# Side-chain swaps in a nanobody against DsbD

A protein surface built largely from loops poses a mixed chemical problem: greasy side chains lie beside charged groups and exposed backbone, and a binder must cover them without leaving polar atoms stranded. The target here is a domain of the gammaproteobacterial thiol:disulfide interchange protein DsbD.

Target sequence: MGQTQAHLNFTQIKNVDELNSALAEAKGKAVMLDLYADWCVACKEFEKYTFSDPQVQSALKETVLLQANVTANNAQDKALLKQLNVLGLPTILFFNQQGQEQPEQRVTGFMDAAAFSAHLRNRQP

Starting nanobody: EVQLVESGGGLVQPGGSLTLSCAASGSISDYDFVAWYRQAPGKKRELVAGIDRRDDKHYMDSVKGRFTISRDNAKNSVYLQMNSLRAEDTAVYYCAALSEENILNMYWGQGTLVTVSS

Co-folded model of the target and the binder:
Amino acid sequence: MGQTQAHLNFTQIKNVDELNSALAEAKGKAVMLDLYADWCVACKEFEKYTFSDPQVQSALKETVLLQANVTANNAQDKALLKQLNVLGLPTILFFNQQGQEQPEQRVTGFMDAAAFSAHLRNRQP
Amino acid sequence: EVQLVESGGGLVQPGGSLTLSCAASGSISDYDFVAWYRQAPGKKRELVAGIDRRDDKHYMDSVKGRFTISRDNAKNSVYLQMNSLRAEDTAVYYCAALSEENILNMYWGQGTLVTVSS
């Protein structure tokens, strides 16, 4: 029941063009892009233990949430990963209110709710 | 680096069954995702079934209930049991292995042809 109760609503993107469109639509708000695969155990742990946390969800209240599902690991997925320079999962990218990525703010690997909440508070607007 | 060799493909009638095998040259338990992909003529390669490092199984919707993935770590082998085969299952089937830390570099076998035809 835990996994069905606590979820964030992510907008799906498939490629860089869709990402750029979503960033343009998100003007004035920070953006978080979650790179996810169904077979990625640490991604599932992020969902179960971190994204489910009320403090994390509160910290993301004004953040536009994007997700790229790369489960298939097909040519389209690899092109997106390569263009974003994402080498592993989980990886989470952050964009400021002007749509500019803050590469030093990327999260790679699992991060628990307390650490992730702190990370979100330290983002550059 | 792992080498993957598929076997078990062939010609089968609709409704029939086949078992595909994939023998690995090294330990498949070192990988975070081991899987079967397929590519039909004129189509893009697609994930069919996979098994993650916690032994959870993942299936494309069109094969759920008909295909079963399994592995035997002692034999460094991955299997795909295909039941209730349909014409649309006709494809070259590939065994693959992947680490979460290096998702751009999937290891592939040479493929084995499955033809489902009357």

Numbering is sequential along each chain and follows no antibody scheme. All structures and outcomes below are computed predictions about the interface, not measurements. Each variant is built on, and compared with, the incumbent, the best design so far.

## p.Arg53Gln/p.Asn102Val

With p.Arg53Gln/p.Asn102Val, the modelled interface deteriorates, and the starting design stays. Arg53 in the binder's CDR2 loop rests against target Val41, whereas glutamine finds no lasting partner. In CDR3, position 102 only grazes the target with either side chain. Uncovering Val41 may be the cost, although neither swap is tested alone.

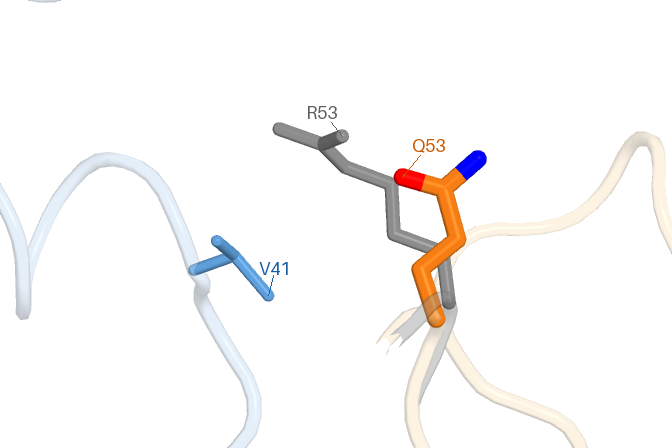
The p.Arg53Gln swap beside target Val41, with the old side chain gray, the new one orange and the target blue. Dashes in these pictures mark polar contacts in a single prediction; the discussion ignores those that don't recur across predictions.

## p.His58Arg/p.Asn102Ile

The pair p.His58Arg/p.Asn102Ile is computed to be strongly unfavorable and is dropped. CDR2 His58 lies against target Asp38 and Trp39, but the variant cannot be placed reliably on the target. A long arginine may fit poorly here despite the nearby acid, or the CDR3 isoleucine may disturb its loop.

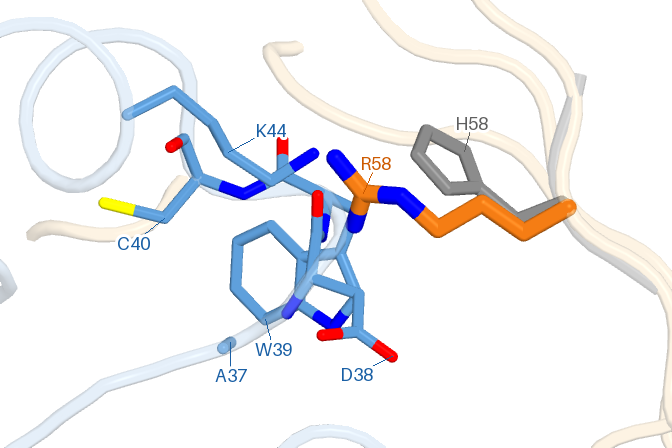
The p.His58Arg swap, overlaid on the incumbent's pose, near target Asp38, Trp39 and Lys44.

## p.His58Asn

The swap p.His58Asn leaves the modelled interface about level and is not kept. The smaller asparagine lets go of target Asp38 and Trp39, and binder Arg53 and Glu100 lose contacts around target Val41. Binder Asp52 and Asp56, however, gain salt bridges to target Lys44, which may compensate.

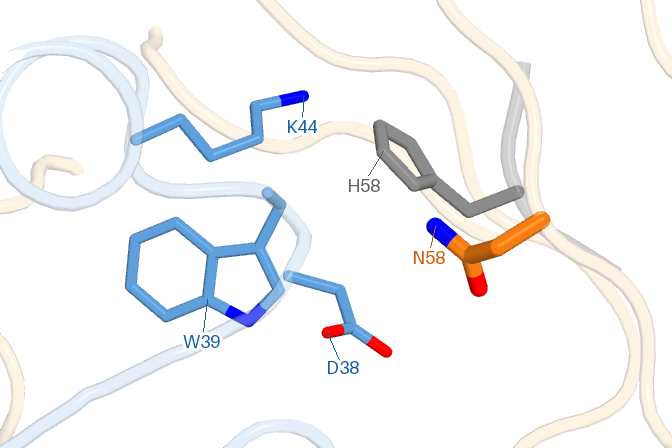
The p.His58Asn swap with target Asp38, Trp39 and Lys44.

## p.Phe33Trp/p.Met106Gln

Together, p.Phe33Trp/p.Met106Gln are computed to be roughly neutral, so the incumbent stands. Either aromatic ring at CDR1 position 33 meets target Trp39. CDR3 Gln106 hydrogen-bonds to target Asn73, which methionine only brushes. Possibly offsetting this, binder Tyr37 and Ile103 lose hydrogen bonds, and binder Arg45 approaches the like-charged target Lys78.

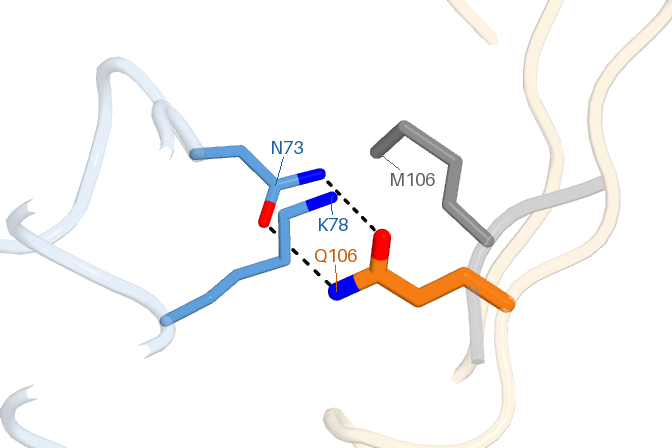
The p.Met106Gln swap with target Asn73 and Lys78.

## p.Leu104Phe

Little changes in the modelled interface with p.Leu104Phe, and leucine stays. This CDR3 residue lies along a target helix, against Lys78, Leu81 and Lys82. Phenylalanine keeps those partners and reaches target Leu87, while binder Ile103 loses target Gly88. The patch appears to accept extra hydrophobic bulk without rewarding it.

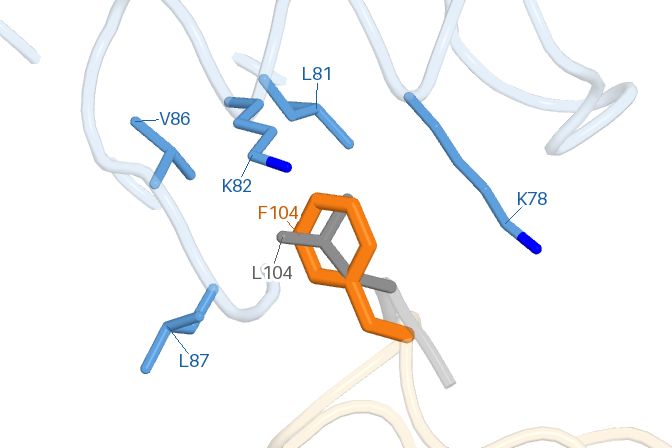
The p.Leu104Phe swap among target Lys78, Leu81, Lys82 and Leu87.

## p.Asp52Phe

After p.Asp52Phe, the modelled interface deteriorates sharply, and the swap is discarded. CDR2 Asp52 sits against target Trp39 and Val41; with phenylalanine, no dependable arrangement of the complex emerges. Hydrophobic neighbors do not guarantee room for a ring, and this position probably needs a small or acidic side chain.

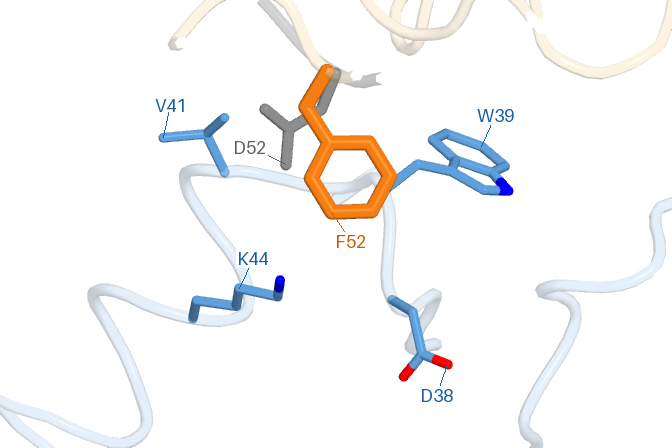
The p.Asp52Phe swap near target Trp39, Val41 and Lys44.

## p.Glu101Ser

The swap p.Glu101Ser is computed to be favorable and gives a new incumbent. Both side chains at this CDR3 position merely skim target Leu87 and Gly88, and binder Leu47 loses its contact with target Thr71. The contacts do not explain the gain. One possibility is that glutamate's negative charge is costly at this edge.

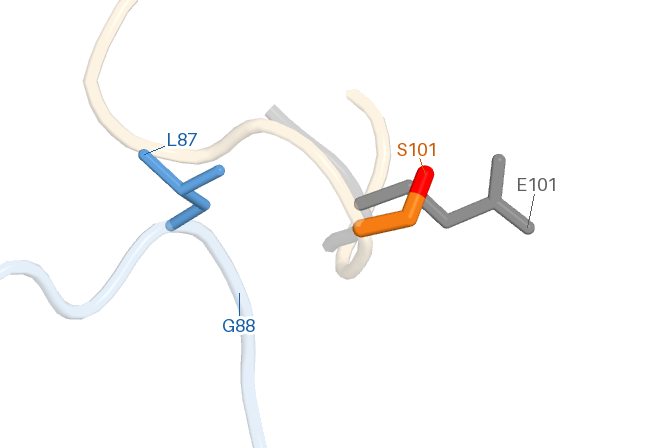
The p.Glu101Ser swap beside target Leu87 and Gly88.

## p.Arg54Leu/p.His58Tyr

Under p.Arg54Leu/p.His58Tyr, the modelled interface deteriorates, and neither CDR2 swap is retained. Leucine preserves arginine's contact with target Val41 but cannot form its salt bridge to target Glu45. Tyrosine leans on target Asp38, whereas the incumbent's histidine meets Trp39. Either change could outweigh gains elsewhere, including a salt bridge from binder Asp52 to target Lys44.

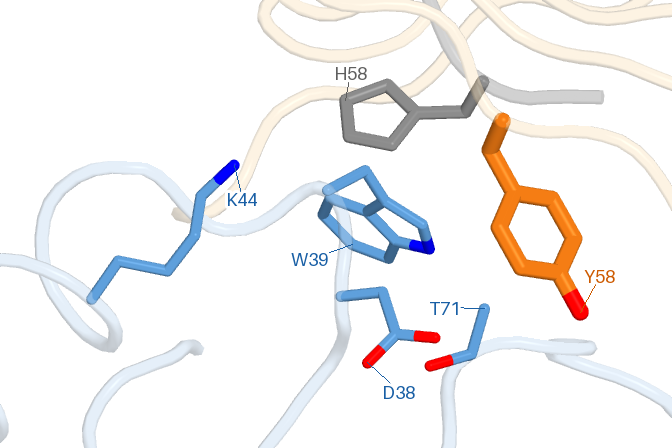
The p.His58Tyr swap with target Asp38, Trp39, Lys44 and Thr71.

## p.Ser101Arg/p.Met106Pro

With p.Ser101Arg/p.Met106Pro, the modelled interface improves, and both swaps join the incumbent. Arginine, like serine, hardly reaches target Leu87 and Gly88. Met106 rests on target Asn73 in the preceding incumbent, while proline only brushes Asn73 and Lys78. Binder Ile103 gains contact with target Leu87, and binder Asp52 loses target Val41.

Direct contacts thus explain little. Proline restricts the backbone and may steady CDR3, but its effect cannot be separated from arginine's.

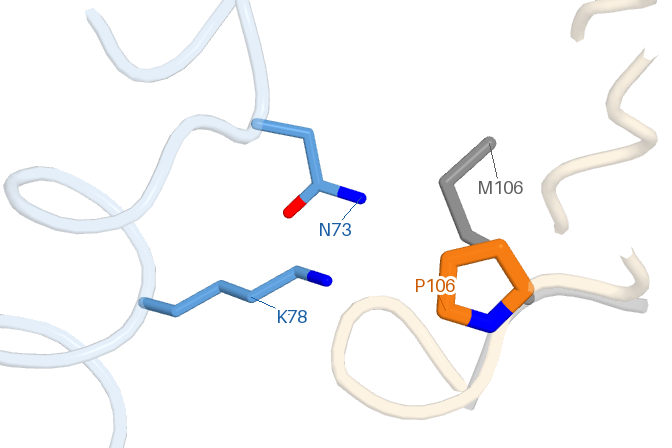
The p.Met106Pro swap near target Asn73 and Lys78.

## p.Phe33Leu/p.Arg53Val

The combination p.Phe33Leu/p.Arg53Val is computed to be unfavorable and is set aside. Binder position 33 still meets target Trp39, and position 53 still meets target Val41, although binder Ile103 no longer nestles against target Leu87. The smaller side chains may cover the same partners less completely.

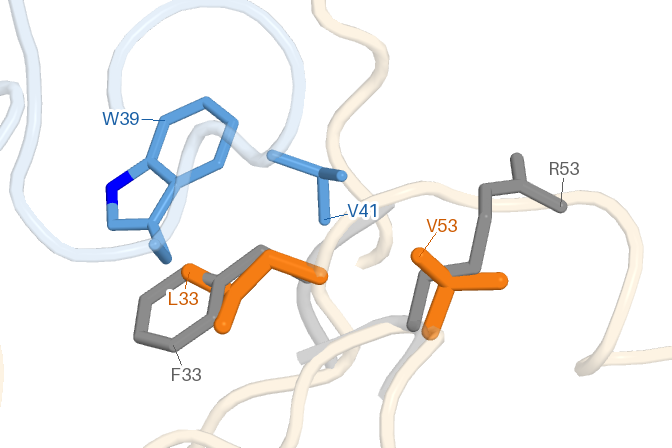
The p.Phe33Leu/p.Arg53Val swaps with target Trp39 and Val41.

## p.Arg54Ile/p.Ile103Tyr

On introducing p.Arg54Ile/p.Ile103Tyr, the modelled interface improves, making this variant the incumbent. Binder position 54 touches target Val41 before and after. CDR3 Ile103 sits among target Trp39, Leu81, Leu87 and Leu89, with its backbone hydrogen-bonded to target Asn73 and Leu87.

Tyrosine keeps those bonds, trades packing against Leu87 for target Val70 and Asn73, and adds hydrogen bonds to their backbones. A ring tipped with a hydroxyl plausibly suits a greasy pocket lined with polar backbone atoms. Binder Asp52 and Asp56 also gain salt bridges to target Lys44, and neither swap can take sole credit.

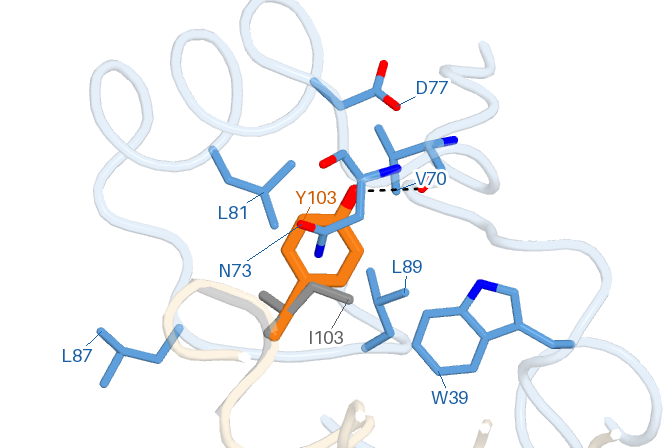
The p.Ile103Tyr swap among target Trp39, Val70, Asn73, Leu81, Leu87 and Leu89.

## p.Glu100Lys

The charge reversal p.Glu100Lys is computed to be highly unfavorable, so glutamate stays. CDR3 Glu100 lies against target Cys40 and hydrogen-bonds to the backbone of target Val41. Lysine retains only the main-chain bond to target Leu89, and binder Tyr37 and Leu98 lose contacts too. Val41 begins a helix, where exposed amide groups likely welcome a carboxylate and disfavor a cation.

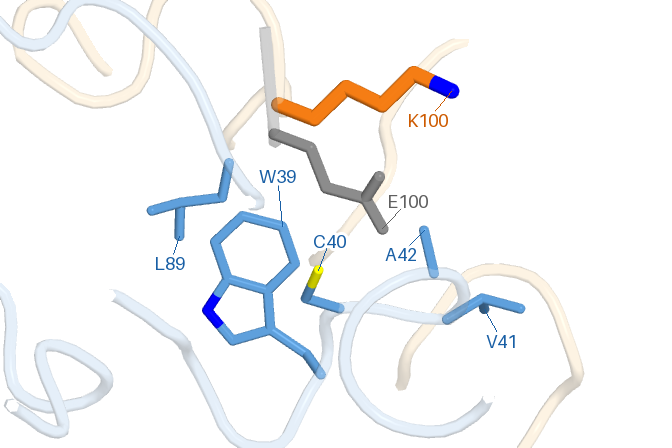
The p.Glu100Lys swap near target Cys40, Val41 and Leu89.

## p.Phe33Arg/p.Tyr103Glu

With p.Phe33Arg/p.Tyr103Glu, the modelled interface deteriorates severely, and the incumbent holds. Both original rings contact target Trp39, and binder Tyr103 also reaches target Leu81 and Leu89. The variant has no trustworthy placement to inspect. Burying charges in such nonpolar surroundings is probably costly, though each swap's share is unknown.

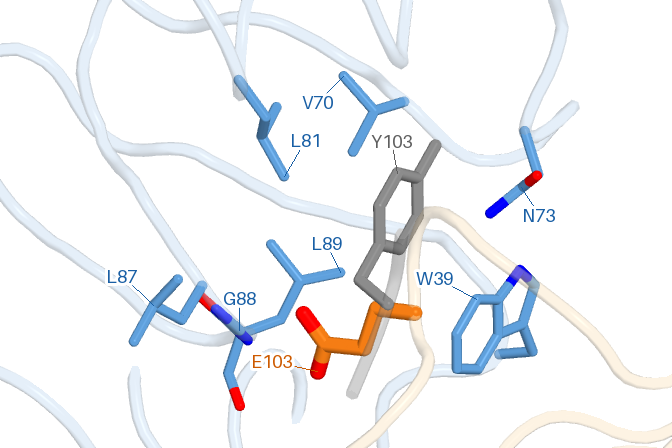
The p.Tyr103Glu swap, overlaid on the incumbent's pose, among target Trp39, Val70, Asn73, Leu81 and Leu89.

## p.Arg101His/p.Leu104Glu

The pair p.Arg101His/p.Leu104Glu is computed to be unfavorable and is not carried forward. Binder position 101 remains peripheral. Binder Leu104 lies against target Lys78 and Lys82, but glutamate leaves them for target Leu87 and forms no salt bridge. These lysines may serve mainly as hydrocarbon surfaces, although the histidine could also contribute to the loss.

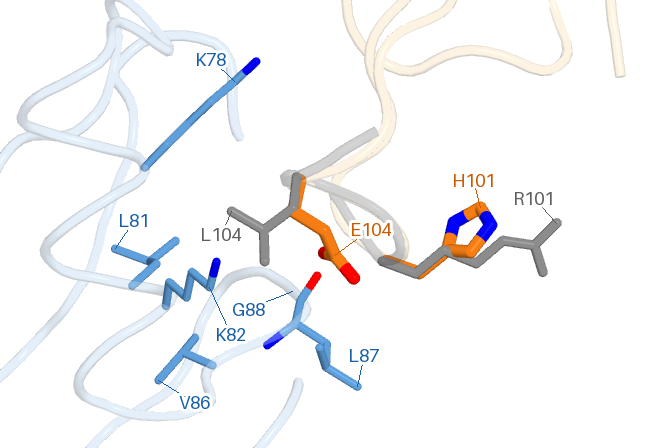
The p.Arg101His/p.Leu104Glu swaps with target Lys78, Lys82, Leu87 and Gly88.

## p.Ile54Leu/p.Pro106Leu

Following p.Ile54Leu/p.Pro106Leu, the modelled interface deteriorates greatly, and both swaps are dropped. Binder position 54 still meets target Val41, and Leu106 contacts target Asn73 more fully than proline does. However, binder Asp32 and Asp52 lose target Trp39, and binder Tyr37 shifts its hydrogen bond from the target backbone at Ala72 to Thr71. Lost proline rigidity or altered branching at position 54 may shift the whole fit.

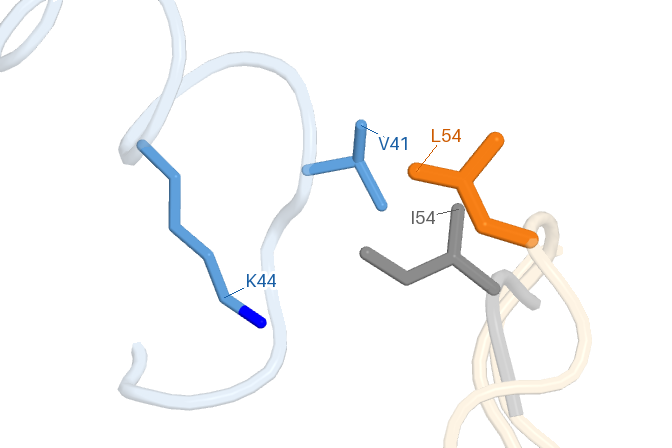
The p.Ile54Leu swap beside target Val41 and Lys44.

## p.Arg54Ile/p.Glu101Arg/p.Ile103Tyr/p.Met106Pro

The best design overall carries these swaps. It is computed to be far more favorable than the start, and its interface is predicted with confidence.

Final nanobody: EVQLVESGGGLVQPGGSLTLSCAASGSISDYDFVAWYRQAPGKKRELVAGIDRIDDKHYMDSVKGRFTISRDNAKNSVYLQMNSLRAEDTAVYYCAALSERNYLNPYWGQGTLVTVSS

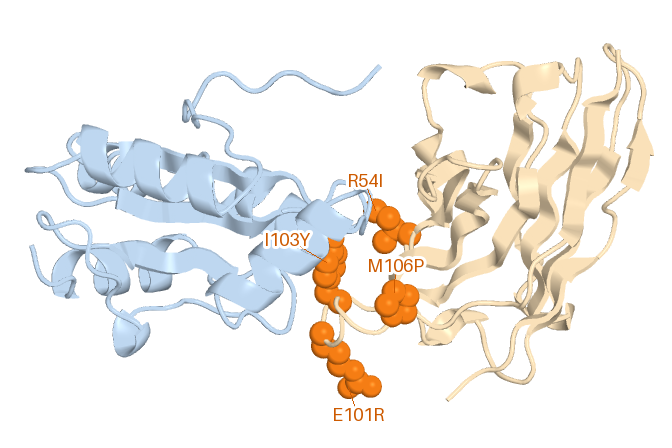
The final complex, with the target pale blue, the binder pale orange and side chains that differ from the start as orange spheres.

## What DsbD asks of a binder

The predictions favor an interface anchored by CDR3: glutamate at 100 against the target backbone at Val41, tyrosine at 103 combining nonpolar contact with hydrogen bonds, and leucine or phenylalanine at 104 along the target helix. Around target Trp39, they favor an aromatic binder residue at 33 and a small aspartate at 52, supported by binder Asp32, His58 and Leu98. Binder Asp52 and Asp56 pair with target Lys44, binder Arg53 and Ile54 cover target Val41, and framework Tyr37 and Leu47 hold target Ala72.

Arginine at 101 and proline at 106 are favored together despite scant contact. The predictions argue against lysine at 100, a bulky ring at 52 and glutamate at 101. Less certainly, because the evidence comes from paired swaps, they disfavor charges at 33, 103 and 104, arginine at 58, and leucine at 54 and 106.